Target, a DUF2312 domain-containing protein from Hyphomicrobiales: MDKTTLLTLFTEARRRAEAGDLDIMAQYEIIRELEKQGLPSEKARAILARLIEAQDIDLAEMERLLDVMDQG

Starting antibody Fv, heavy and light variable domains: VH: EVQLQESGPSLVKPSQTLSLTCSVTGVFEHQPWWNWIRKFPGNKFEYMGYIINFGRTNYNPSLKSRISFTRDTSKNQFYLKLNSVTTEDTATYYCAIGAIVIWGAGTTVTVSS VL: DVVMTQSPVSLPVSLGDQASISCRSSQSILDDDGDSYLHWFLQKPGQSPKLLIYKVSNLLSGVPDRFSGSGSGTDFTFKISRVEAEDLGVYFCFQYFGRYYTFGGGTKLEIK

Folding the sequences together gives this model.
């Protein structure tokens, strides 16, 4: 895989992880507000767990691509 | 609500190692992505690199031989070491999380005899 | 390396004026999807940097709509339609295409 393709794939994975940060921060605000009001937050925390899991996939792809690029 | 605070020495002598700590406070249970950035006198920023999830680092090539990042996820802390400093390393050092969305207030480090 | 050139270095304004800041990259930062990887942030005196606009033109939540961004490829513009006192500080562009970020030199927005 050439260097331009590796950089593009890395940039795309980082972009998805960046969007994940924004989604996770928004979800933390929802949870924080629910818990401040003493309302149930279990469903909101389940959504957060799924967002974190999705971001971890993108971060792992960033790591894999860095390893490939650094071996060259 | 999430806040980052840098801490460490404000004065370091040339040839020594600069060690800084970034601490996170607030309710933010997952911190997979940590960055260091510095700002030189004259408003010039330099991105230093990051560490993510499983300990993988990505350093700015200009610093690669002198820099290391580590973390302690149980303490929500992120660490910078910069070896063999010179007066040119005098800067304000910032930590940031994610894709540099939330930044700390910065800590100013002077390298001087 | 992608060099970011920002102008002007200093922008004196009266309150209520429109402000316009330019940022130019030494090479295209446009990806295959047509997105340019350029952000804008503000650092007020004594405060942390704060991201205002991501991917050229997208305002972060809570950022007033008097701020806007435009451009593509190599030439980018940040505008404030009516400057307020809370807008004063130093504005920076930065690009994040590839492995690490590079920053513009900053534009100080100050009272004339």
């Amino acid at each position: 895989m050439d260097k331009t393709t590796l950089l593009t794939l890395f940039t795309e994975a980082r972009r998805r992880a960046e969007a994940g940060d924004l989604d996770i921060m928004a979800q933390y605000e929802i949870i924080r507000e629910l818990e401040k009001q003493g309302l149930p937050s279990e469903k909101a925390r389940a959504i957060l767990a799924r967002l974190i899991e999705a971001q971890d996939i993108d971060l792992a792809e960033m790591e894999r691509l860095l390893d490939v690029m650094d071996q060259g | 609500e999430v806040q980052l605070q840098e801490s460490g020495p404000s004065l370091v002598k040339p040839s020594q190692t600069l060690s800084l700590t970034c601490s996170v406070t607030g309710v933010f249970e997952h911190q997979p992505w940590w960055n260091w950035i510095r700002k030189f006198p004259g408003n010039k920023f330099e991105y230093m690199g990051y560490i993510i999830n499983f300990g993988r680092t990505n350093y700015n090539p200009s610093l690669k031989s002198r820099i290391s990042f580590t973390r302690d996820t149980s303490k929500n802390q992120f660490y910078l070491k910069l070896n063999s400093v010179t007066t040119e390393d005098t800067a304000t050092y910032y930590c940031a999380i994610g894709a540099i969305v939330i930044w700390g207030a910065g800590t100013t480090v002077t390298v001087s005899s | 390396d992608v060099v970011m050139t920002q102008s002007p270095v200093s922008l004196p304004v009266s309150l209520g004026d429109q402000a316009s800041i330019s940022c130019r990259s030494s090479q295209s930062i446009l990806d295959d999807d047509g997105d340019s990887y350029l952000h804008w942030f503000l650092q007020k005196p004594g405060q942390s940097p704060k991201l205002l606009i991501y991917k050229v033109s997208n305002l972060l939540s809570g950022v007033p709509d008097r701020f806007s961004g435009s451009g593509s490829g190599t030439d980018f513009t940040f505008k404030i339609s009516r400057v307020e006192a809370e807008d004063l500080g130093v504005y920076f562009c930065f690009q994040y295409f590839g492995r690490y970020y590079t920053f513009g030199g900053g534009t100080k927005l100050e009272i004339k």

The site was a helical surface. The heavy chain reached from target A17, D21, M25 and Y28 across to L59, E63, L66 and D70, while the light chain lay mainly over T11, R14, R15 and E18. Numbering runs sequentially along each chain, and binder residues are marked heavy or light. All structures and binding changes were computed from modelled interfaces, and none was measured.

In round 1, heavy P32L + heavy A99Q + light Y100H made the starting design a poorer predicted binder. Heavy P32 had rested on target L59, heavy A99 had met target E18 and D21, and light Y100 had grazed target R14. The variant could not be placed reliably, so the cause stayed unclear.

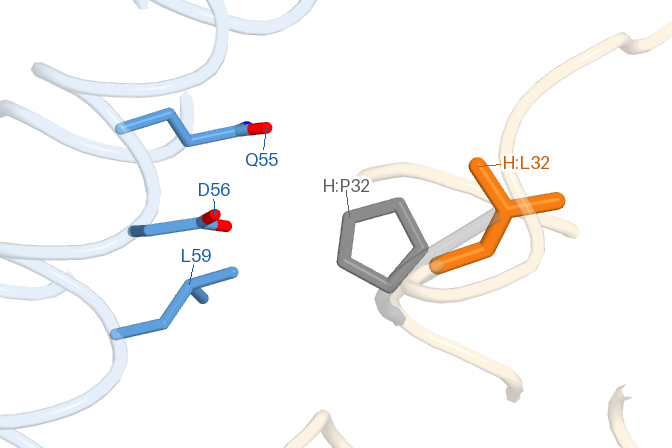
Heavy P32L, laid onto the earlier pose, near target Q55, D56 and L59, with the old side chain gray, the new one orange and target residues blue. In every panel, a dashed line is a polar contact in that particular model; the description keeps to bonds found in a majority of the models.

With heavy E29D + heavy N53H + light R99K in round 2, predicted recognition deteriorated. Heavy E29 had paired with target R45, and heavy N53 had made little contact. Light R99 had lain along target F10, L66 and M69 and paired with D70. Both charges survived on shorter side chains, so reach may have mattered, but no dependable pose emerged.

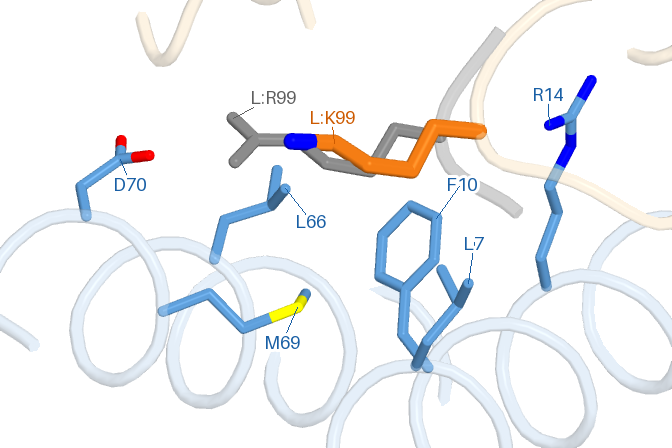
Light R99K beside target F10, L66, M69 and D70.

The round 3 binder, with heavy E29L + heavy I102Y, roughly matched the current lead, still the starting design, in predicted binding. Leucine gave up the salt bridge to target R45 and the backbone hydrogen bond to Y28, while tyrosine covered target M25 as isoleucine had. That bridge seemed dispensable.

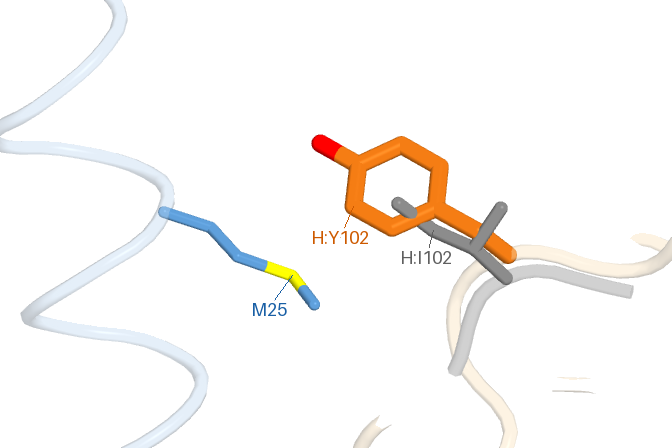
Heavy I102Y beside target M25.

In round 4, heavy R56N + light Y96L appeared to have little effect on modelled binding. Neutral asparagine lost the salt bridges to target D67 and D70 and touched only E63. Leucine stayed against target R14 but had no hydroxyl to bond with E18. New contacts elsewhere, including a hydrogen bond from heavy H30 to target Q55, may have compensated.

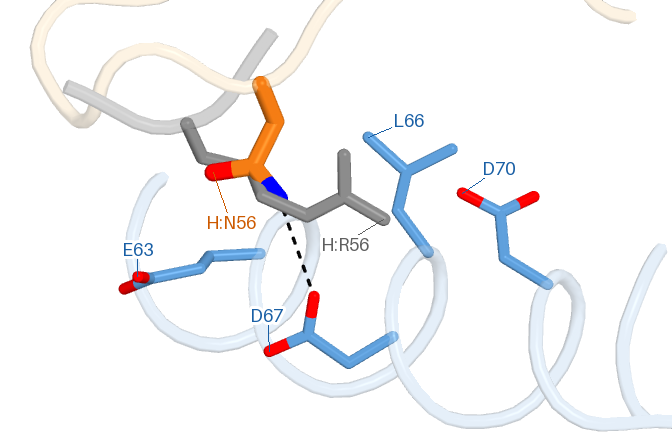
Heavy R56N with target E63, L66, D67 and D70.

Round 5, heavy E29W + heavy I52Y + heavy G98R, left the predicted hold looser. Besides removing the bridge to target R45, it enlarged heavy I52, which had sat on target L59 and E63, and heavy G98, which had skirted target D21. Crowding was plausible, though there was no trustworthy pose to confirm it.

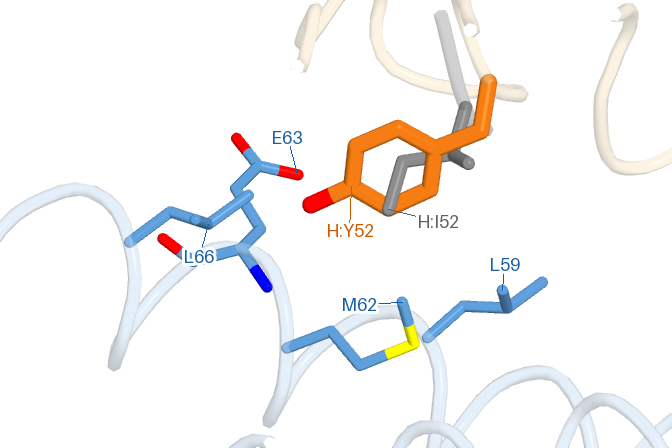
Heavy I52Y among target L59, M62, E63 and L66.

In round 6, light F97L + light Y101A made no real difference to predicted binding. The two rings had packed against target T11 and R14 respectively, and their smaller successors only brushed the surface. The backbone of light I29 gained a hydrogen bond to target R15. Neither ring seemed essential in this design.

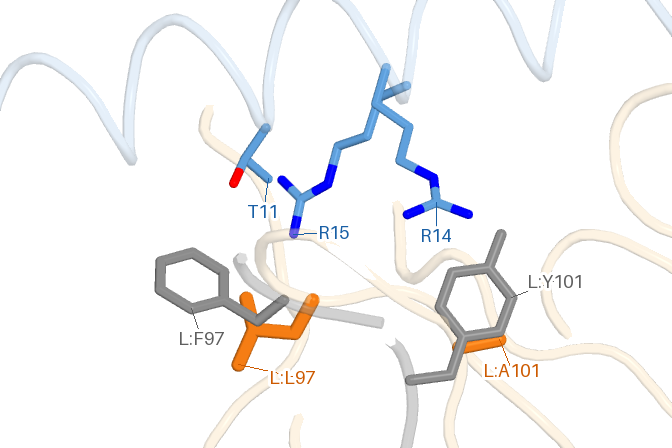
Light Y101A and light F97L near target T11, R14 and R15.

With light H39S + light F97A in round 7, predicted recognition continued about as before. Serine lost the histidine's hydrogen bond to target E18. Alanine gave up packing on target T11 but bonded to R14 through its backbone, perhaps offsetting the losses.

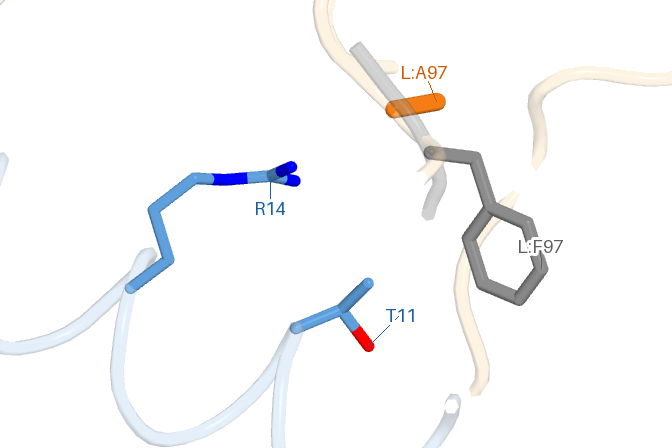
Light F97A beside target T11 and R14.

The round 8 binder, with heavy H30N + light Y37K + light G98P, was predicted to bind about as well as the current lead. Heavy N30 lost the backbone bond to target Y28, light K37 largely let go of target T11 and R15, and light P98, lacking an amide hydrogen, kept neither backbone bond to target T11 and R14. The contacts did not explain why this cost so little.

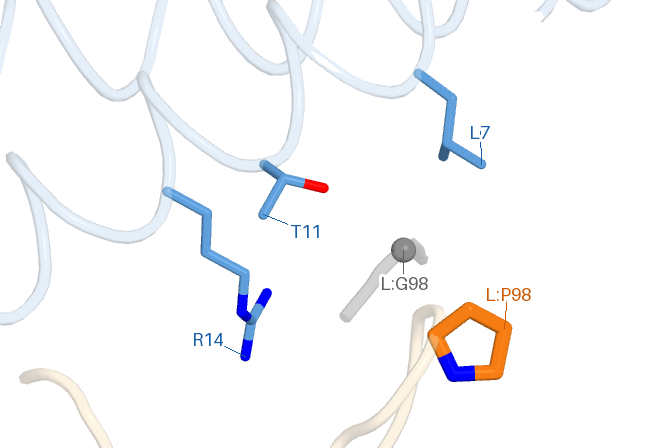
Light G98P near target L7, T11 and R14.

In round 9, heavy W33I + light D32N appeared to improve modelled binding greatly. Tryptophan had packed on target R14, A17 and L59. Isoleucine kept A17 and L59, added M62 and made a backbone hydrogen bond to D21, while heavy N35 gained a bond to target R14. The compact, branched side chain probably suited this nonpolar patch and left room around the arginine. Light N32 still only grazed target T8, but shed a negative charge facing an acidic target, so either replacement could have contributed. Both were carried forward in the new current lead.

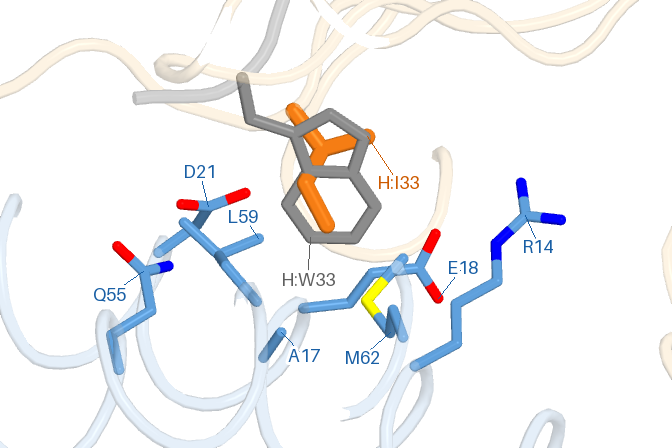
Heavy W33I with target R14, A17, D21, L59 and M62.

Round 10, heavy F54I + heavy I102V + light F97S, loosened the predicted hold. In the current lead, heavy F54 spread across target D56, L59, A60 and E63, but isoleucine reached only E63. Valine kept target M25 and lost L22, and serine abandoned the ring's packing on target L7 and T8. The combined loss of nonpolar coverage was a likely cause.

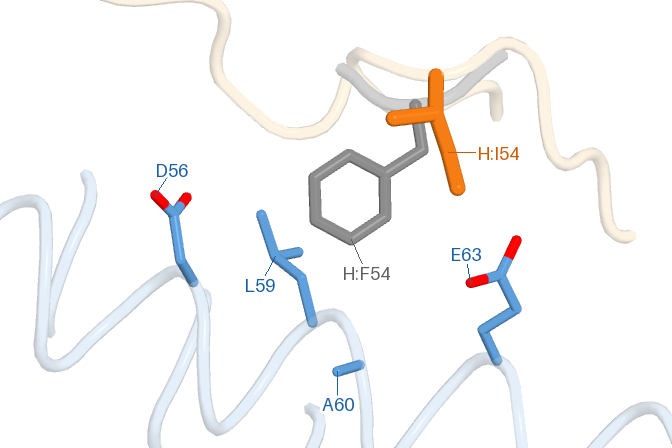
Heavy F54I against target D56, L59, A60 and E63.

In round 11, heavy Q31H + light F97Y made predicted binding worse. Neither residue at heavy 31 held a steady contact. Tyrosine only skimmed target L7 and T8, where phenylalanine had packed, possibly because its hydroxyl fitted poorly. Heavy E29 and H30 also lost their backbone bonds to target Y28.

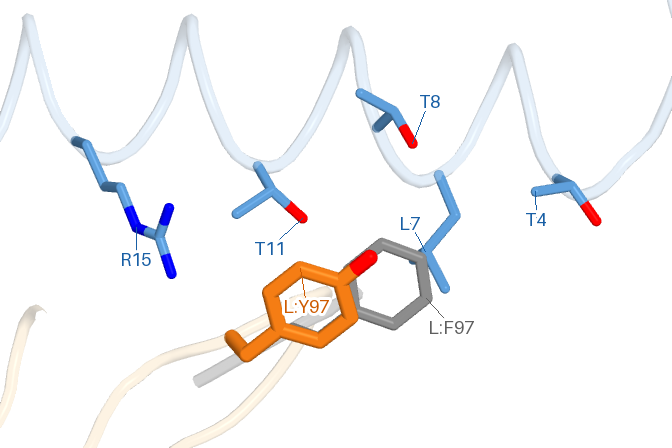
Light F97Y near target L7, T8 and T11.

With heavy Q31H + heavy P32F in round 12, predicted recognition was essentially unaltered. This time the histidine engaged target I52, Q55 and D56, and phenylalanine extended the proline's contact with target D21 to I24 and M25. Heavy H30, however, lost its contacts with target Y28 and I52, so the loop seemed to trade one grip for another.

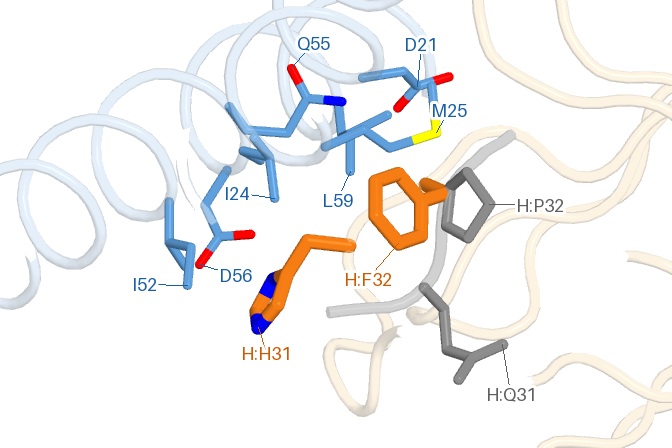
Heavy P32F and heavy Q31H with target D21, I24, M25, I52, Q55 and D56.

The round 13 binder, with heavy A99F + light D31E, fell far below the current lead in predicted binding. Alanine had touched only target E18, whereas phenylalanine pressed on R14, A17, E18 and D21. Light E31 moved its charge away from target E12 and scarcely reached T11. Heavy V2 and P32 lost their packing on target M25 and D21. A large ring among charged residues may have disturbed the fit despite touching more.

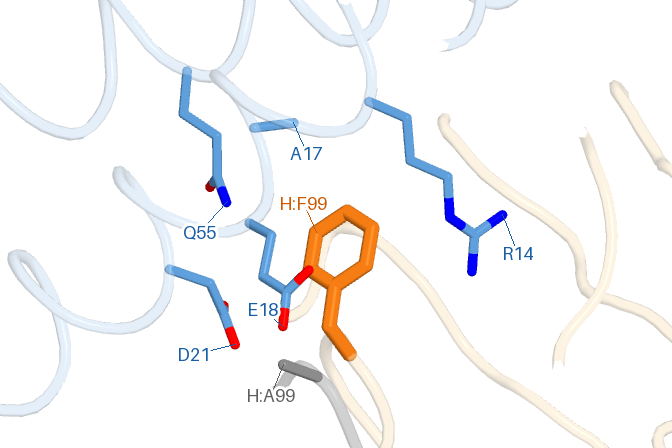
Heavy A99F near target R14, A17, E18 and D21, with the old binder laid onto the new pose.

In round 14, heavy R56K + heavy G98P + light Y101D appeared to leave modelled binding about level. Lysine preserved the salt bridges to target D67 and D70, and proline settled against E18, D21 and L22, which glycine had hardly touched. Aspartate exchanged the tyrosine's hydrogen bonds to target R14 and E18 for a salt bridge to R14. Complementary charges thus remained at both places.

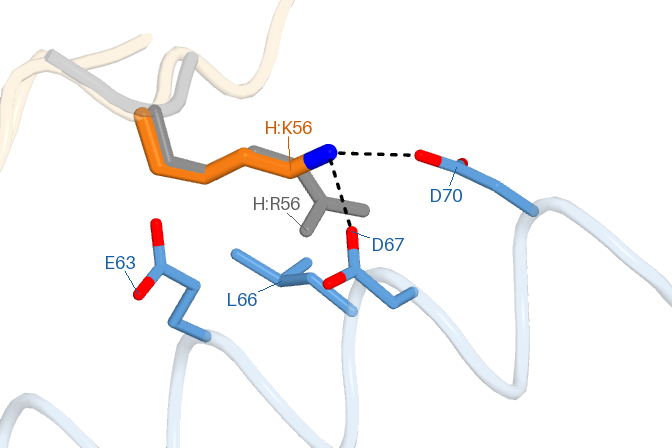
Heavy R56K with target E63, L66, D67 and D70.

Round 15, heavy E29V + heavy A99H + light G98Y, left the predicted hold much as it was. Valine traded target Y28 and R45 for the nonpolar L48 and I52. Histidine bonded to target D21 where alanine had touched E18, and tyrosine covered L7, F10 and L66 in place of glycine's backbone bond to T11. The binder adopted a different pose, so these contacts could not simply be added to the current lead's.

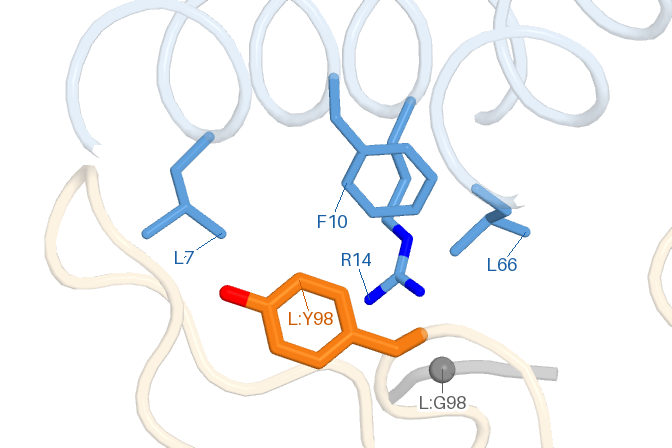
Light G98Y near target L7, F10, R14 and L66, with the old binder laid onto the new pose.

In round 16, heavy I52P + light Y101R made predicted binding far worse. Proline lost the isoleucine's packing on target L59 and hardly reached E63. Arginine found no stable partner where tyrosine had bonded to target R14 and E18, and the pose shifted. Repulsion from R14 and an altered heavy-chain backbone were both plausible causes.

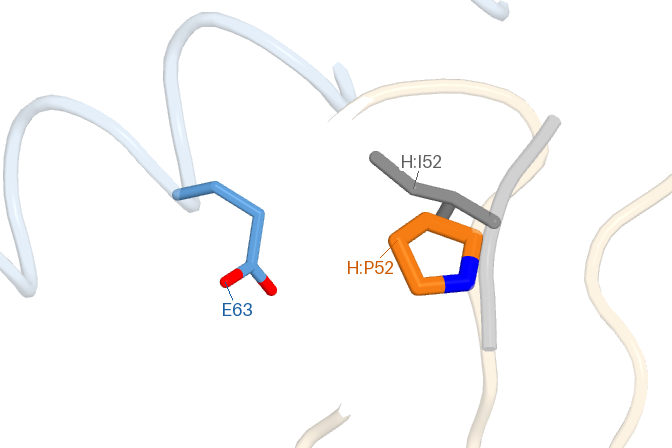
Heavy I52P near target E63, with the old binder laid onto the new pose.

With heavy R56S + light Y96R + light R99N in round 17, predicted recognition deteriorated sharply. Both arginines that had paired with target D70 and packed on L66 were gone, and a new one replaced a tyrosine that had grazed target T11. No reliable pose was found. Since heavy R56 had been spared in round 4, suspicion fell on the light-chain replacements or on losing both arginines together.

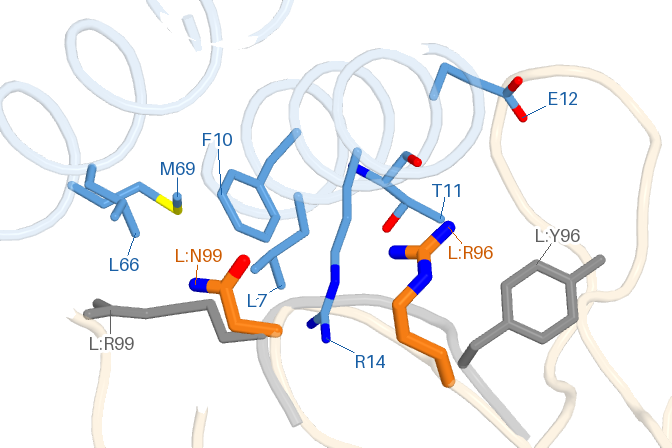
Light R99N and light Y96R, laid onto the earlier pose, near target F10, T11, R14, L66 and M69.

The round 18 binder, with heavy A99P + heavy V101S + light Y96T, was predicted to outbind the current lead. Proline only brushed target R14 and E18, serine kept the valine's contact with L22, and threonine remained marginal at T11. The gains lay elsewhere: light D31 packed on target T8, and light N32 formed hydrogen bonds to T5 and T8. A stiffer heavy loop and smaller neighbours may have let the light chain settle, although no replacement was tested alone. All three were kept.

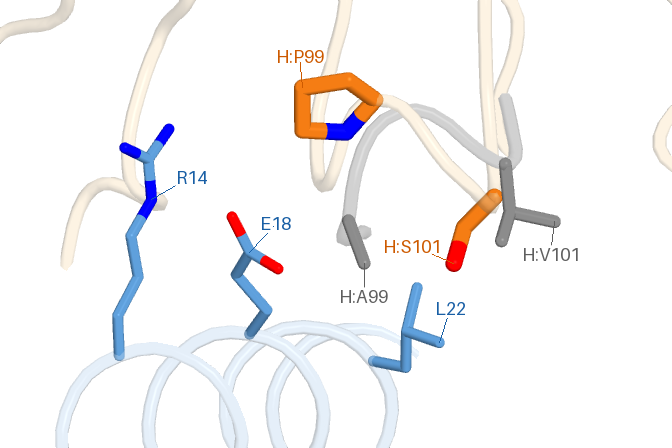
Heavy A99P and heavy V101S near target R14, E18 and L22, with the old binder laid onto the new pose.

The best design therefore carried heavy W33I + heavy A99P + heavy V101S + light D32N + light Y96T. It had a confidently modelled interface and was predicted to bind far better than the start.

Its sequence: VH: EVQLQESGPSLVKPSQTLSLTCSVTGVFEHQPIWNWIRKFPGNKFEYMGYIINFGRTNYNPSLKSRISFTRDTSKNQFYLKLNSVTTEDTATYYCAIGPISIWGAGTTVTVSS VL: DVVMTQSPVSLPVSLGDQASISCRSSQSILDNDGDSYLHWFLQKPGQSPKLLIYKVSNLLSGVPDRFSGSGSGTDFTFKISRVEAEDLGVYFCFQTFGRYYTFGGGTKLEIK

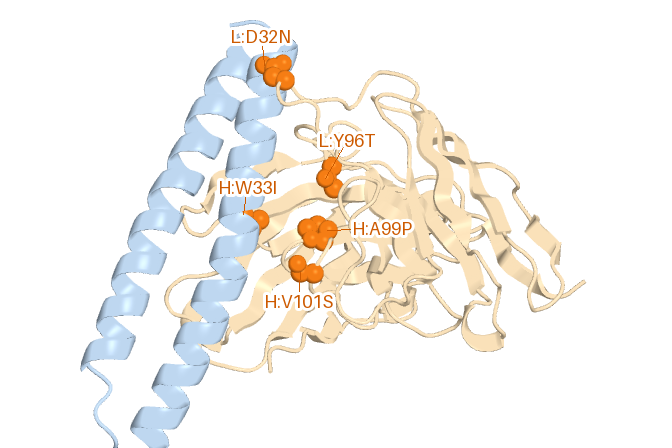
The whole final complex, with the target pale blue, the binder pale orange and the side chains that differ from the start as orange spheres.

For this target, the predictions favored a nonpolar centre: a compact, branched residue at heavy 33 against target A17, L59 and M62, isoleucine at heavy 52 on L59, and phenylalanine at heavy 54 spanning D56 to E63. Target R14 was best served by hydrogen-bonding partners, here heavy N35, heavy Y47 and light Y101. Arginine at light 99 combined packing on target F10, L66 and M69 with a bridge to D70, while heavy 56 reached target D67 and D70 with arginine or lysine and also tolerated asparagine. Near target T5, L7 and T8, the best design used a neutral amide at light 32 and phenylalanine at light 97, with small residues at heavy 99, heavy 101 and light 96 elsewhere in the interface.

The predictions argued against shortening light R99, replacing heavy I52 with proline or tyrosine, putting phenylalanine at heavy 99, introducing arginine at light 96 or 101, and thinning several nonpolar contacts at once. Each of these preferences was inferred from replacements made in combination.